The target was a bacterial VapC family toxin from a type II toxin-antitoxin system.

Target sequence (residues cited without a prefix): MIGLDTNVLVRFLTQDDPAQSRKAAHTIESTATSSGALFLSNIVLCELVWVLEDAYGHTQTDIAEILERVLRTGQFGFEDRAVLWQTLADYQQGKGDFSDYLLGRIAQHAGCSHTVTFDRALKNNRLFKLL

Starting antibody Fv (heavy chain H:, light chain L:, each numbered sequentially): VH: QVQLVQSGAEVKKPGSSVKVSCKASGYKFIDAITHWVRQAPGQGLEWIGYIILKVDLIEYNQKFKDKATITADESTNTAYMELSSLRSEDTAVYYCARIDRKSAYWGQGTLVTVSS VL: DIQMTQSPSTLSASVGDRVTITCSASSSVSNIHWYQQKPGKAPKLLIYTTSNLQSGVPARFSGSGSGTEFTLTISSLQPDDFATYYCHQMYTVPSTFGQGTKVEVK

The two are predicted to dock like this:
Amino acid sequence: MIGLDTNVLVRFLTQDDPAQSRKAAHTIESTATSSGALFLSNIVLCELVWVLEDAYGHTQTDIAEILERVLRTGQFGFEDRAVLWQTLADYQQGKGDFSDYLLGRIAQHAGCSHTVTFDRALKNNRLFKLL
Amino acid sequence: QVQLVQSGAEVKKPGSSVKVSCKASGYKFIDAITHWVRQAPGQGLEWIGYIILKVDLIEYNQKFKDKATITADESTNTAYMELSSLRSEDTAVYYCARIDRKSAYWGQGTLVTVSS
Amino acid sequence: DIQMTQSPSTLSASVGDRVTITCSASSSVSNIHWYQQKPGKAPKLLIYTTSNLQSGVPARFSGSGSGTEFTLTISSLQPDDFATYYCHQMYTVPSTFGQGTKVEVK
Repeated sequence: MIGLDTNVLVRFLTQDDPAQSRKAAHTIESTATSSGALFLSNIVLCELVWVLEDAYGHTQTDIAEILERVLRTGQFGFEDRAVLWQTLADYQQGKGDFSDYLLGRIAQHAGCSHTVTFDRALKNNRLFKLL
Repeated sequence: QVQLVQSGAEVKKPGSSVKVSCKASGYKFIDAITHWVRQAPGQGLEWIGYIILKVDLIEYNQKFKDKATITADESTNTAYMELSSLRSEDTAVYYCARIDRKSAYWGQGTLVTVSS
Repeated sequence: DIQMTQSPSTLSASVGDRVTITCSASSSVSNIHWYQQKPGKAPKLLIYTTSNLQSGVPARFSGSGSGTEFTLTISSLQPDDFATYYCHQMYTVPSTFGQGTKVEVK
């Protein structure tokens, strides 16, 4: 099992150059022959969303589609796949940042009753309480 | 205030190289996406590449992959672009720019003139 | 590569005219930026993310569109608006600009 850095994942998912896209795909395929062999940390996923949003101008809908494909890729392993599916659902239904919904779900799974926030975009999500 | 200040104009001979600097201020340089764009005389804007410092990612337009080298120095908040094997058709104004989903701030441009 | 094609390439107009510039992408993009550039100056952001007016840009500028078709509109052209306009997509690498639309005095 090997970890993927954000720049490797970004190039695999977004590269228009056939040679570089093929190189990234070949590295992934040659290394990963089993389920969960390529580890994507929560930090990498949050950085991926930031890159897609700020560098590539992707919409929330575009990013959610990419994240769904990533989560359905059997070769990828995660810190907690169930938390990420819940986070993706929150992200699709809300106007907040993906990272905010992820921290809310992490806190829930750690036993928190809610997460306090000043961010008005999160006011309608049941995991958060606006201060 | 957000500023990108570029190095001064350069006159170069064919076959030489040039390194253009872009000093950033007024924002967290590590959190920015720094683009390089050229504009030949009387022509439109042409994207060269960018550096995304936060994730250590550099991407190039394939047209410039063997021409341009993009680097940055976080300690001085300065991005660089080096052009190699200069030819007359490389004569252009070269811009650095901080461009993201909600904003764009451009340097003043650096004229690189390649003539014998 | 996603090609951005602007129409028209040059537009002659008078002060007070409604000006419409279109930008067509060769495949779907999420959003575009619009820039204004005057001779000897760096480009200036007018519209970010298709339809959002940058701070300090006059309300006569507006942007719209989605997918492959995008529009910049100047509702009543002013003397300061004679310039070249560029659309810009960042959806893929390479990022690409339209070829430009020069708006000039009729």

All structures and binding outcomes below were predicted by computation, and none came from an assay.

## Round 1: H:R101H + L:S30Y

In the starting design, the first reference, H:Arg101 in CDR-H3 formed salt bridges with the target's Glu53 and Asp54, and L:Ser30 in CDR-L1 hydrogen-bonded to Asp62. With both substitutions, the target was predicted to find the antibody a far looser partner. No reliable pose emerged, leaving the cause unresolved.

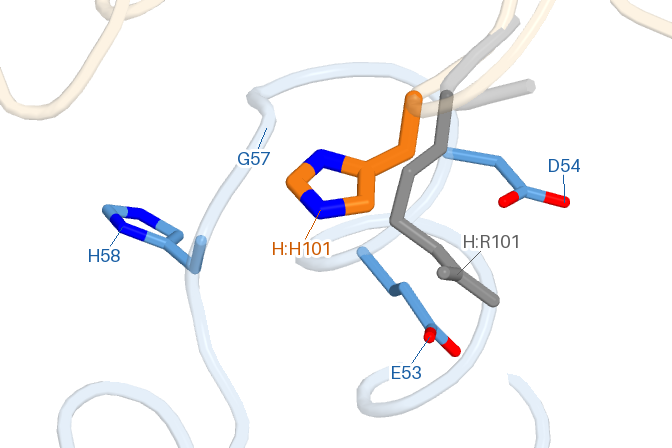
H:R101H near Glu53 and Asp54, with the old side chain gray, the new one orange and target residues blue. Only one of the repeated predictions is pictured each time, with dashes for its possible hydrogen bonds; only those that persist from model to model count as bonds in the text.

## Round 2: H:R101G + L:M90R

These substitutions replaced the salt-bridging H:Arg101 and L:Met90, a CDR-L3 residue that grazed Asp54 through Gly57. Predicted binding deteriorated sharply. The complex could not be modelled with confidence, and neither substitution could be singled out.

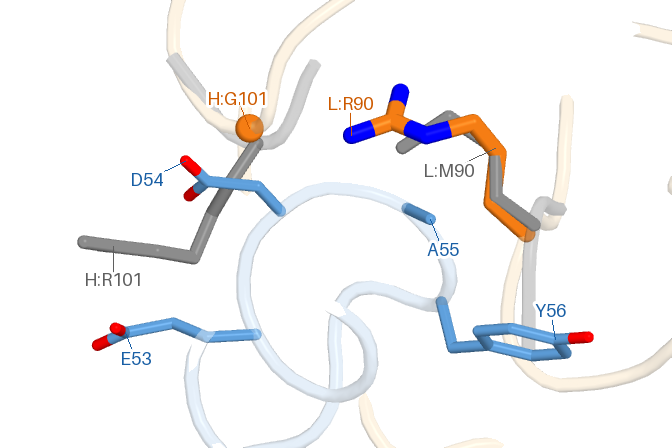
H:R101G + L:M90R laid onto the reference pose, near Glu53, Asp54, Ala55 and Tyr56.

## Round 3: L:S30H

Histidine replaced the serine that hydrogen-bonded to Asp62. The variant was expected to bind about as well as the reference. L:His30 kept that bond and rested against Thr59 and Asp62, apparently gaining little from the added contact.

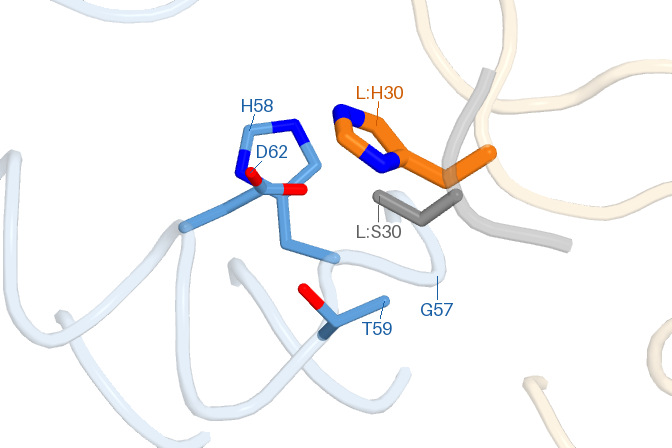
L:S30H near Thr59 and Asp62.

## Round 4: H:L57M + L:S30G

H:Leu57 in CDR-H2 lay against Asn7, Val10 and Arg11, while L:Ser30 bonded to Asp62. This variant outperformed the reference in predicted binding and replaced it. H:Met57 retained Asn7 and Val10, whereas L:Gly30 gave up the hydrogen bond. Elsewhere, H:Arg101 gained a salt bridge to Asp97, and L:Asn31 paired its backbone with that of Gly57. Either flexible replacement may have helped the loops settle.

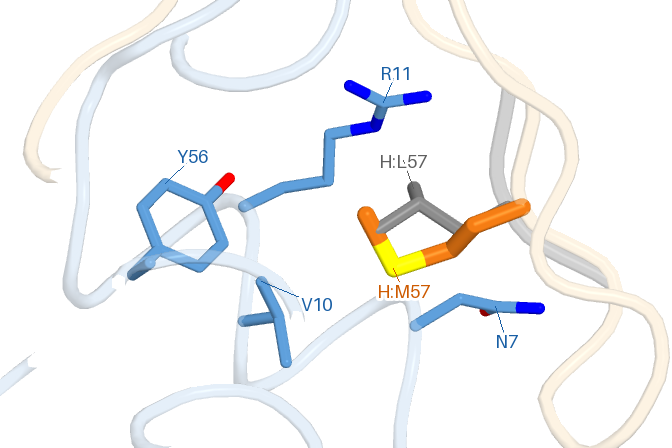
H:L57M near Asn7, Val10 and Arg11.

## Round 5: H:R101L + L:V93S

H:Arg101 now bridged three carboxylates, and L:Val93 in CDR-L3 touched Asp16. Adopting the pair produced essentially no change in predicted binding. H:Leu101 lay against Glu53 and Gly57, and L:Ser93 still met Asp16. New hydrogen bonds from H:Tyr50 and H:Glu59 to Tyr56 may have offset the lost salt bridges.

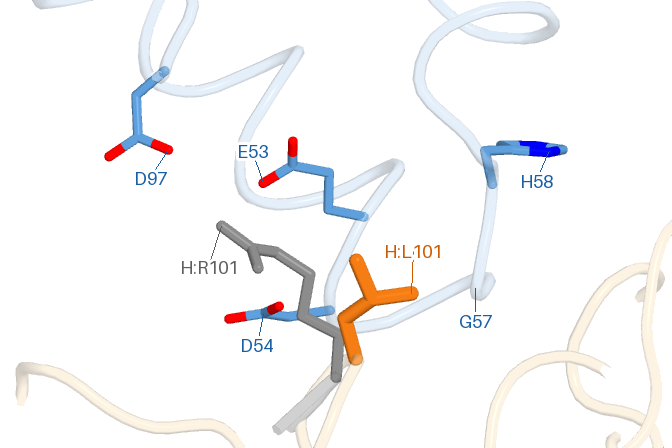
H:R101L near Glu53, Asp54, Gly57 and Asp97.

## Round 6: H:D31I + H:K54I

H:Asp31 in CDR-H1 only brushed Trp50, against which H:Lys54 in CDR-H2 packed. With two isoleucines, the antibody became a looser predicted partner. Each kept its predecessor's contact, but H:Ile33 left Trp50 and H:Val55 lost its backbone bond to Asn7. The branched side chains possibly disturbed their neighbours' fit.

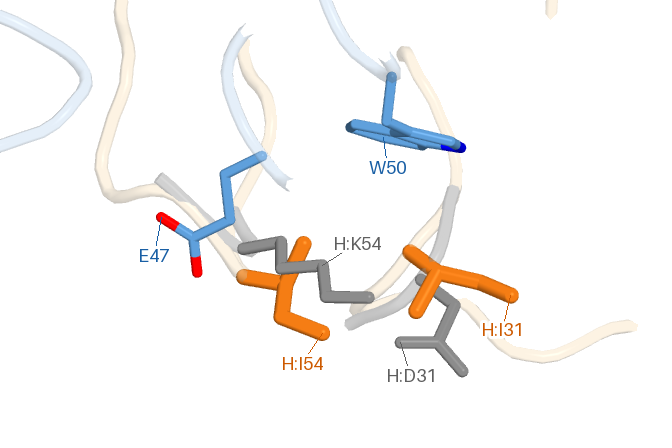
H:K54I + H:D31I near Glu47 and Trp50.

## Round 7: H:I58V + H:D100I

H:Ile58 in CDR-H2 bonded to Arg11 through its backbone, and H:Asp100 in CDR-H3 sat against Asp54 despite their like charges. Computed binding deteriorated. H:Val58 kept the bond and H:Ile100 still touched Asp54, but H:Arg101 lost its bridges to Asp54 and Asp97. The aspartate may have helped position that arginine, although it was never changed alone.

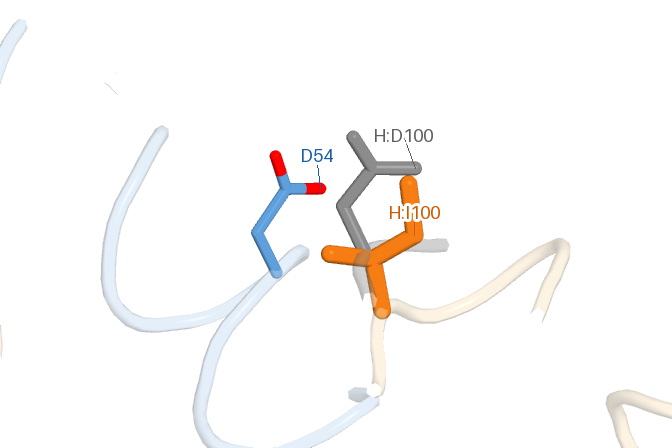
H:D100I beside Asp54.

## Round 8: H:D100H + H:R101Y

These substitutions replaced both charged CDR-H3 residues facing the acidic patch around Asp54. The variant was predicted to bind far worse than the reference. H:His100 hydrogen-bonded to Asp54 and H:Tyr101 to Glu53, but the salt bridges disappeared, as did light-chain backbone pairings with Tyr56 and Gly57. The new bonds were probably insufficient compensation.

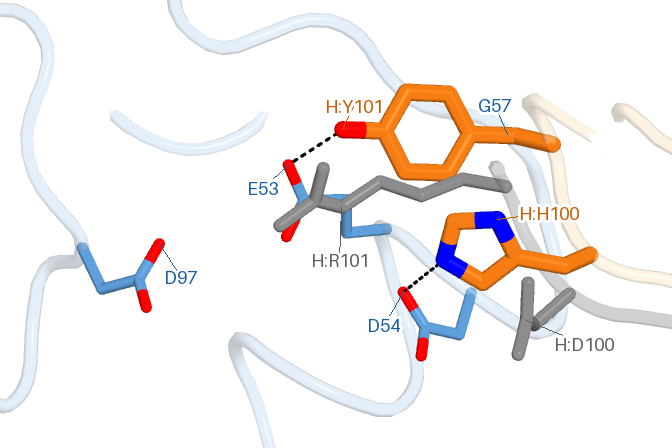
H:D100H + H:R101Y near Glu53, Asp54 and Asp97.

## Round 9: L:M90Y

L:Met90 had made only glancing contact with Asp54 through Gly57. The tyrosine variant surpassed the reference in modelled binding and was carried forward. L:Tyr90 packed against Tyr56 and Gly57, and H:Tyr50 gained a hydrogen bond to the Ala55 backbone. The ring probably filled underused space, outweighing the loss of a backbone bond between L:Tyr91 and Tyr56.

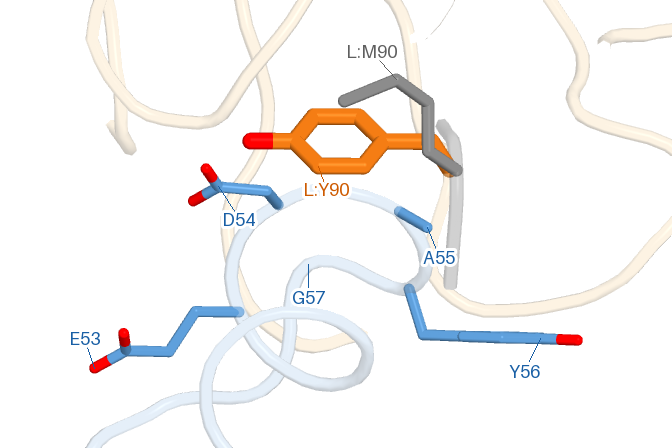
L:M90Y near Ala55, Tyr56 and Gly57.

## Round 10: H:R101H

Histidine alone replaced the arginine bridging Glu53, Asp54 and Asp97. The result was a predicted loss of binding. H:His101 touched Glu53 and hydrogen-bonded to Asp54 but formed no salt bridges. Being shorter and mostly neutral, it probably suited this acidic cluster less well in this background.

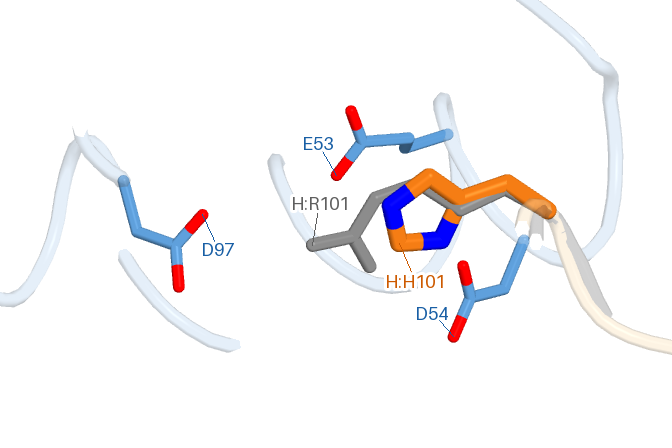
H:R101H near Glu53, Asp54 and Asp97.

## Round 11: H:I58L

H:Ile58 engaged Arg11 through a backbone hydrogen bond. With leucine there, the target was predicted to find a practically unchanged partner. The bond persisted, consistent with a contact that depended little on the side chain.

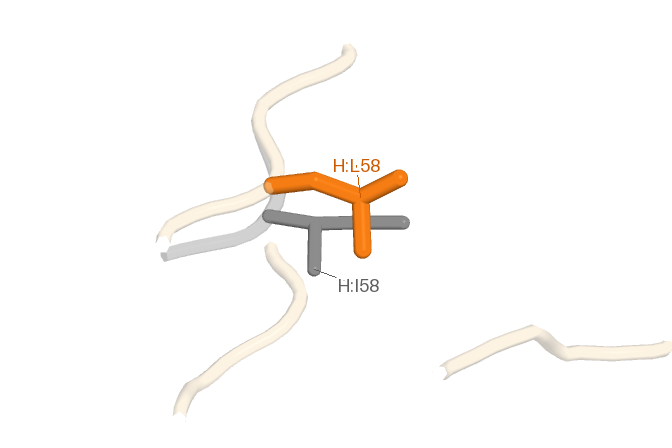
H:I58L, with no target residue close enough to be drawn.

## Round 12: H:R101Y

Tyrosine alone replaced the arginine at the three carboxylates. Relative to the reference, predicted binding declined. H:Tyr101 lay against Glu53 and Asp54 and paired with the Asp54 backbone, while L:Asn31 lost its backbone pairing with Gly57. The neutral ring apparently preserved packing without replacing the electrostatic attraction.

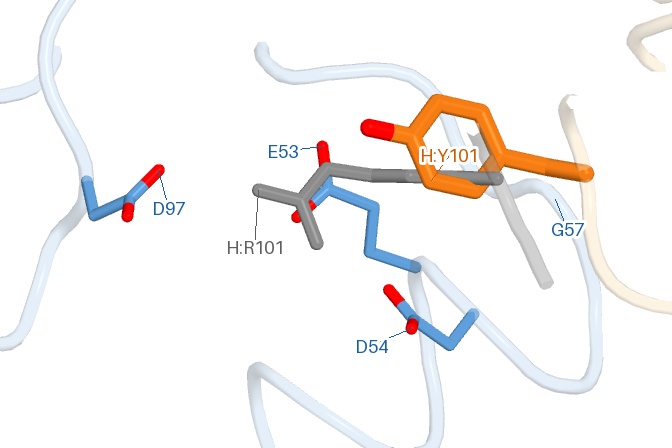
H:R101Y near Glu53, Asp54 and Asp97.

## Round 13: H:A32G + H:Y50F

H:Ala32 in CDR-H1 had no stable target contact, while H:Tyr50 in CDR-H2 touched Ala55 and hydrogen-bonded to its backbone. The pair was expected to bind better and became the reference. H:Gly32 stayed out of contact, whereas H:Phe50 packed against Ala55 and Tyr56, and L:Val93 also reached Tyr56. Closer nonpolar packing may have outweighed the lost hydroxyl, though the glycine could have contributed indirectly.

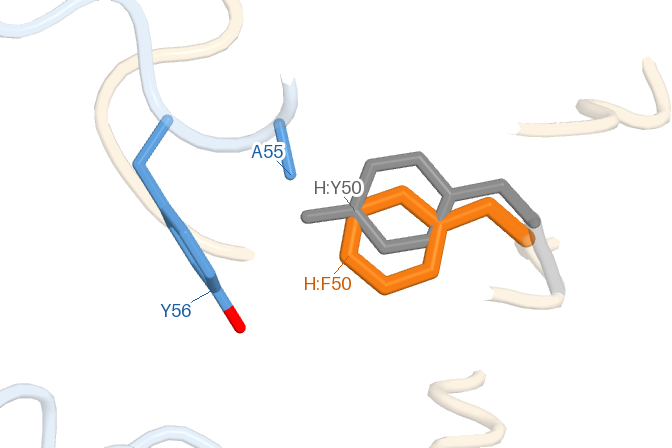
H:Y50F near Ala55 and Tyr56.

## Round 14: H:R101H + L:V93I

H:Arg101 still held its three salt bridges, and L:Val93 touched Asp16 and Tyr56. This variant roughly matched the reference in computed binding. H:His101 hydrogen-bonded to Asp54, and L:Ile93 kept the valine's partners. The contacts did not explain why histidine was tolerated here but not in round 10.

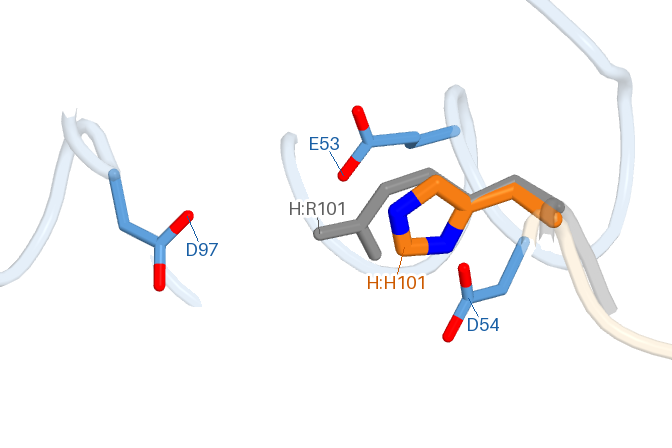
H:R101H near Glu53, Asp54 and Asp97.

## Round 15: H:I99R + L:Y90D

H:Ile99 in CDR-H3 skimmed Asp54, and L:Tyr90 rested on Tyr56 and Gly57. Taking on both substitutions brought a large predicted loss of binding. H:Arg99 formed no salt bridge, and L:Asp90 scarcely reached the target. Trading the ring for a short acid near an acidic surface was a plausible cause, although the arginine may have shared responsibility.

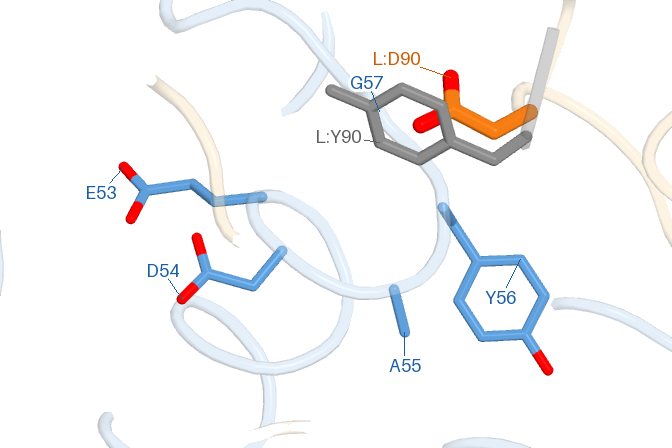
L:Y90D near Asp54, Ala55, Tyr56 and Gly57.

## Round 16: H:I58L + L:V93I

H:Ile58 made its backbone bond to Arg11, and L:Val93 lay against Asp16 and Tyr56. The antibody remained about as tight a predicted partner. L:Ile93 kept both contacts, while H:Leu58 lost the bond. New contacts from H:Asp56 to Asn7 and from H:Met57 to Tyr56 may have compensated.

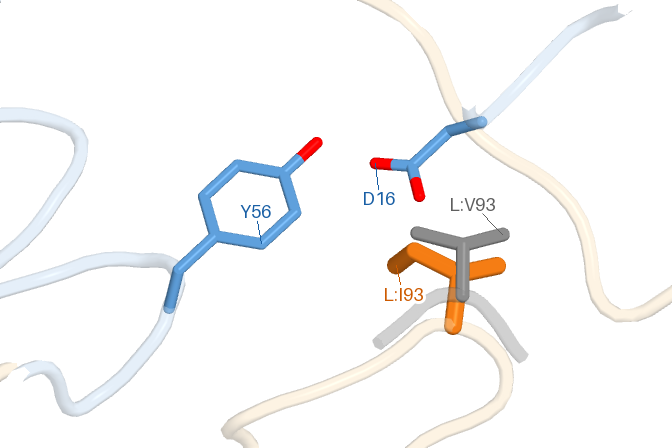
L:V93I near Asp16 and Tyr56.

## The final design and the target's preferences

The best design was the round 13 reference, carrying H:A32G + H:Y50F + H:L57M + L:S30G + L:M90Y. It had a confidently modelled interface and was predicted to bind far better than the starting antibody.

Final sequence: VH: QVQLVQSGAEVKKPGSSVKVSCKASGYKFIDGITHWVRQAPGQGLEWIGFIILKVDMIEYNQKFKDKATITADESTNTAYMELSSLRSEDTAVYYCARIDRKSAYWGQGTLVTVSS VL: DIQMTQSPSTLSASVGDRVTITCSASSSVGNIHWYQQKPGKAPKLLIYTTSNLQSGVPARFSGSGSGTEFTLTISSLQPDDFATYYCHQYYTVPSTFGQGTKVEVK

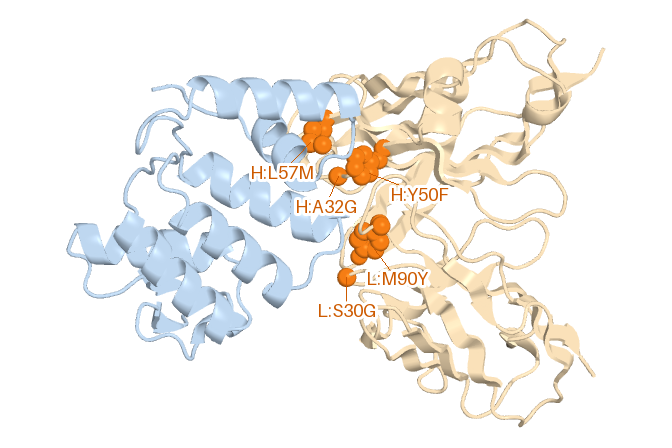
The final complex, with the target pale blue, the binder pale orange and side chains differing from the start as orange spheres.

The predictions favored aromatic packing around the target's Ala55, Tyr56 and Gly57. L:Tyr90 was the only substitution to improve predicted binding alone; H:Phe50 arrived with H:Gly32, as H:Met57 did with L:Gly30. Nonpolar contacts also carried the interface, with H:Ile33, H:Ile52 and H:Lys54 on Trp50, H:Val55 on Thr6, Glu47 and Val51, and H:Met57 on Asn7 and Val10.

Among charged contacts, the models favored arginine at H:101, facing Glu53, Asp54 and Asp97, although leucine and histidine were each tolerated once alongside an L:93 substitution. Salt bridges from H:Glu59 to Arg11 and from framework H:Lys65 to Asp17 were present but untested. Conservative changes at H:58 and L:93 made little difference.

The predictions argued against replacing H:Arg101 alone with histidine or tyrosine. They also disfavored, though only within paired substitutions, a charge at L:90 or H:99, removal of H:Asp100, and isoleucines at H:31 and H:54.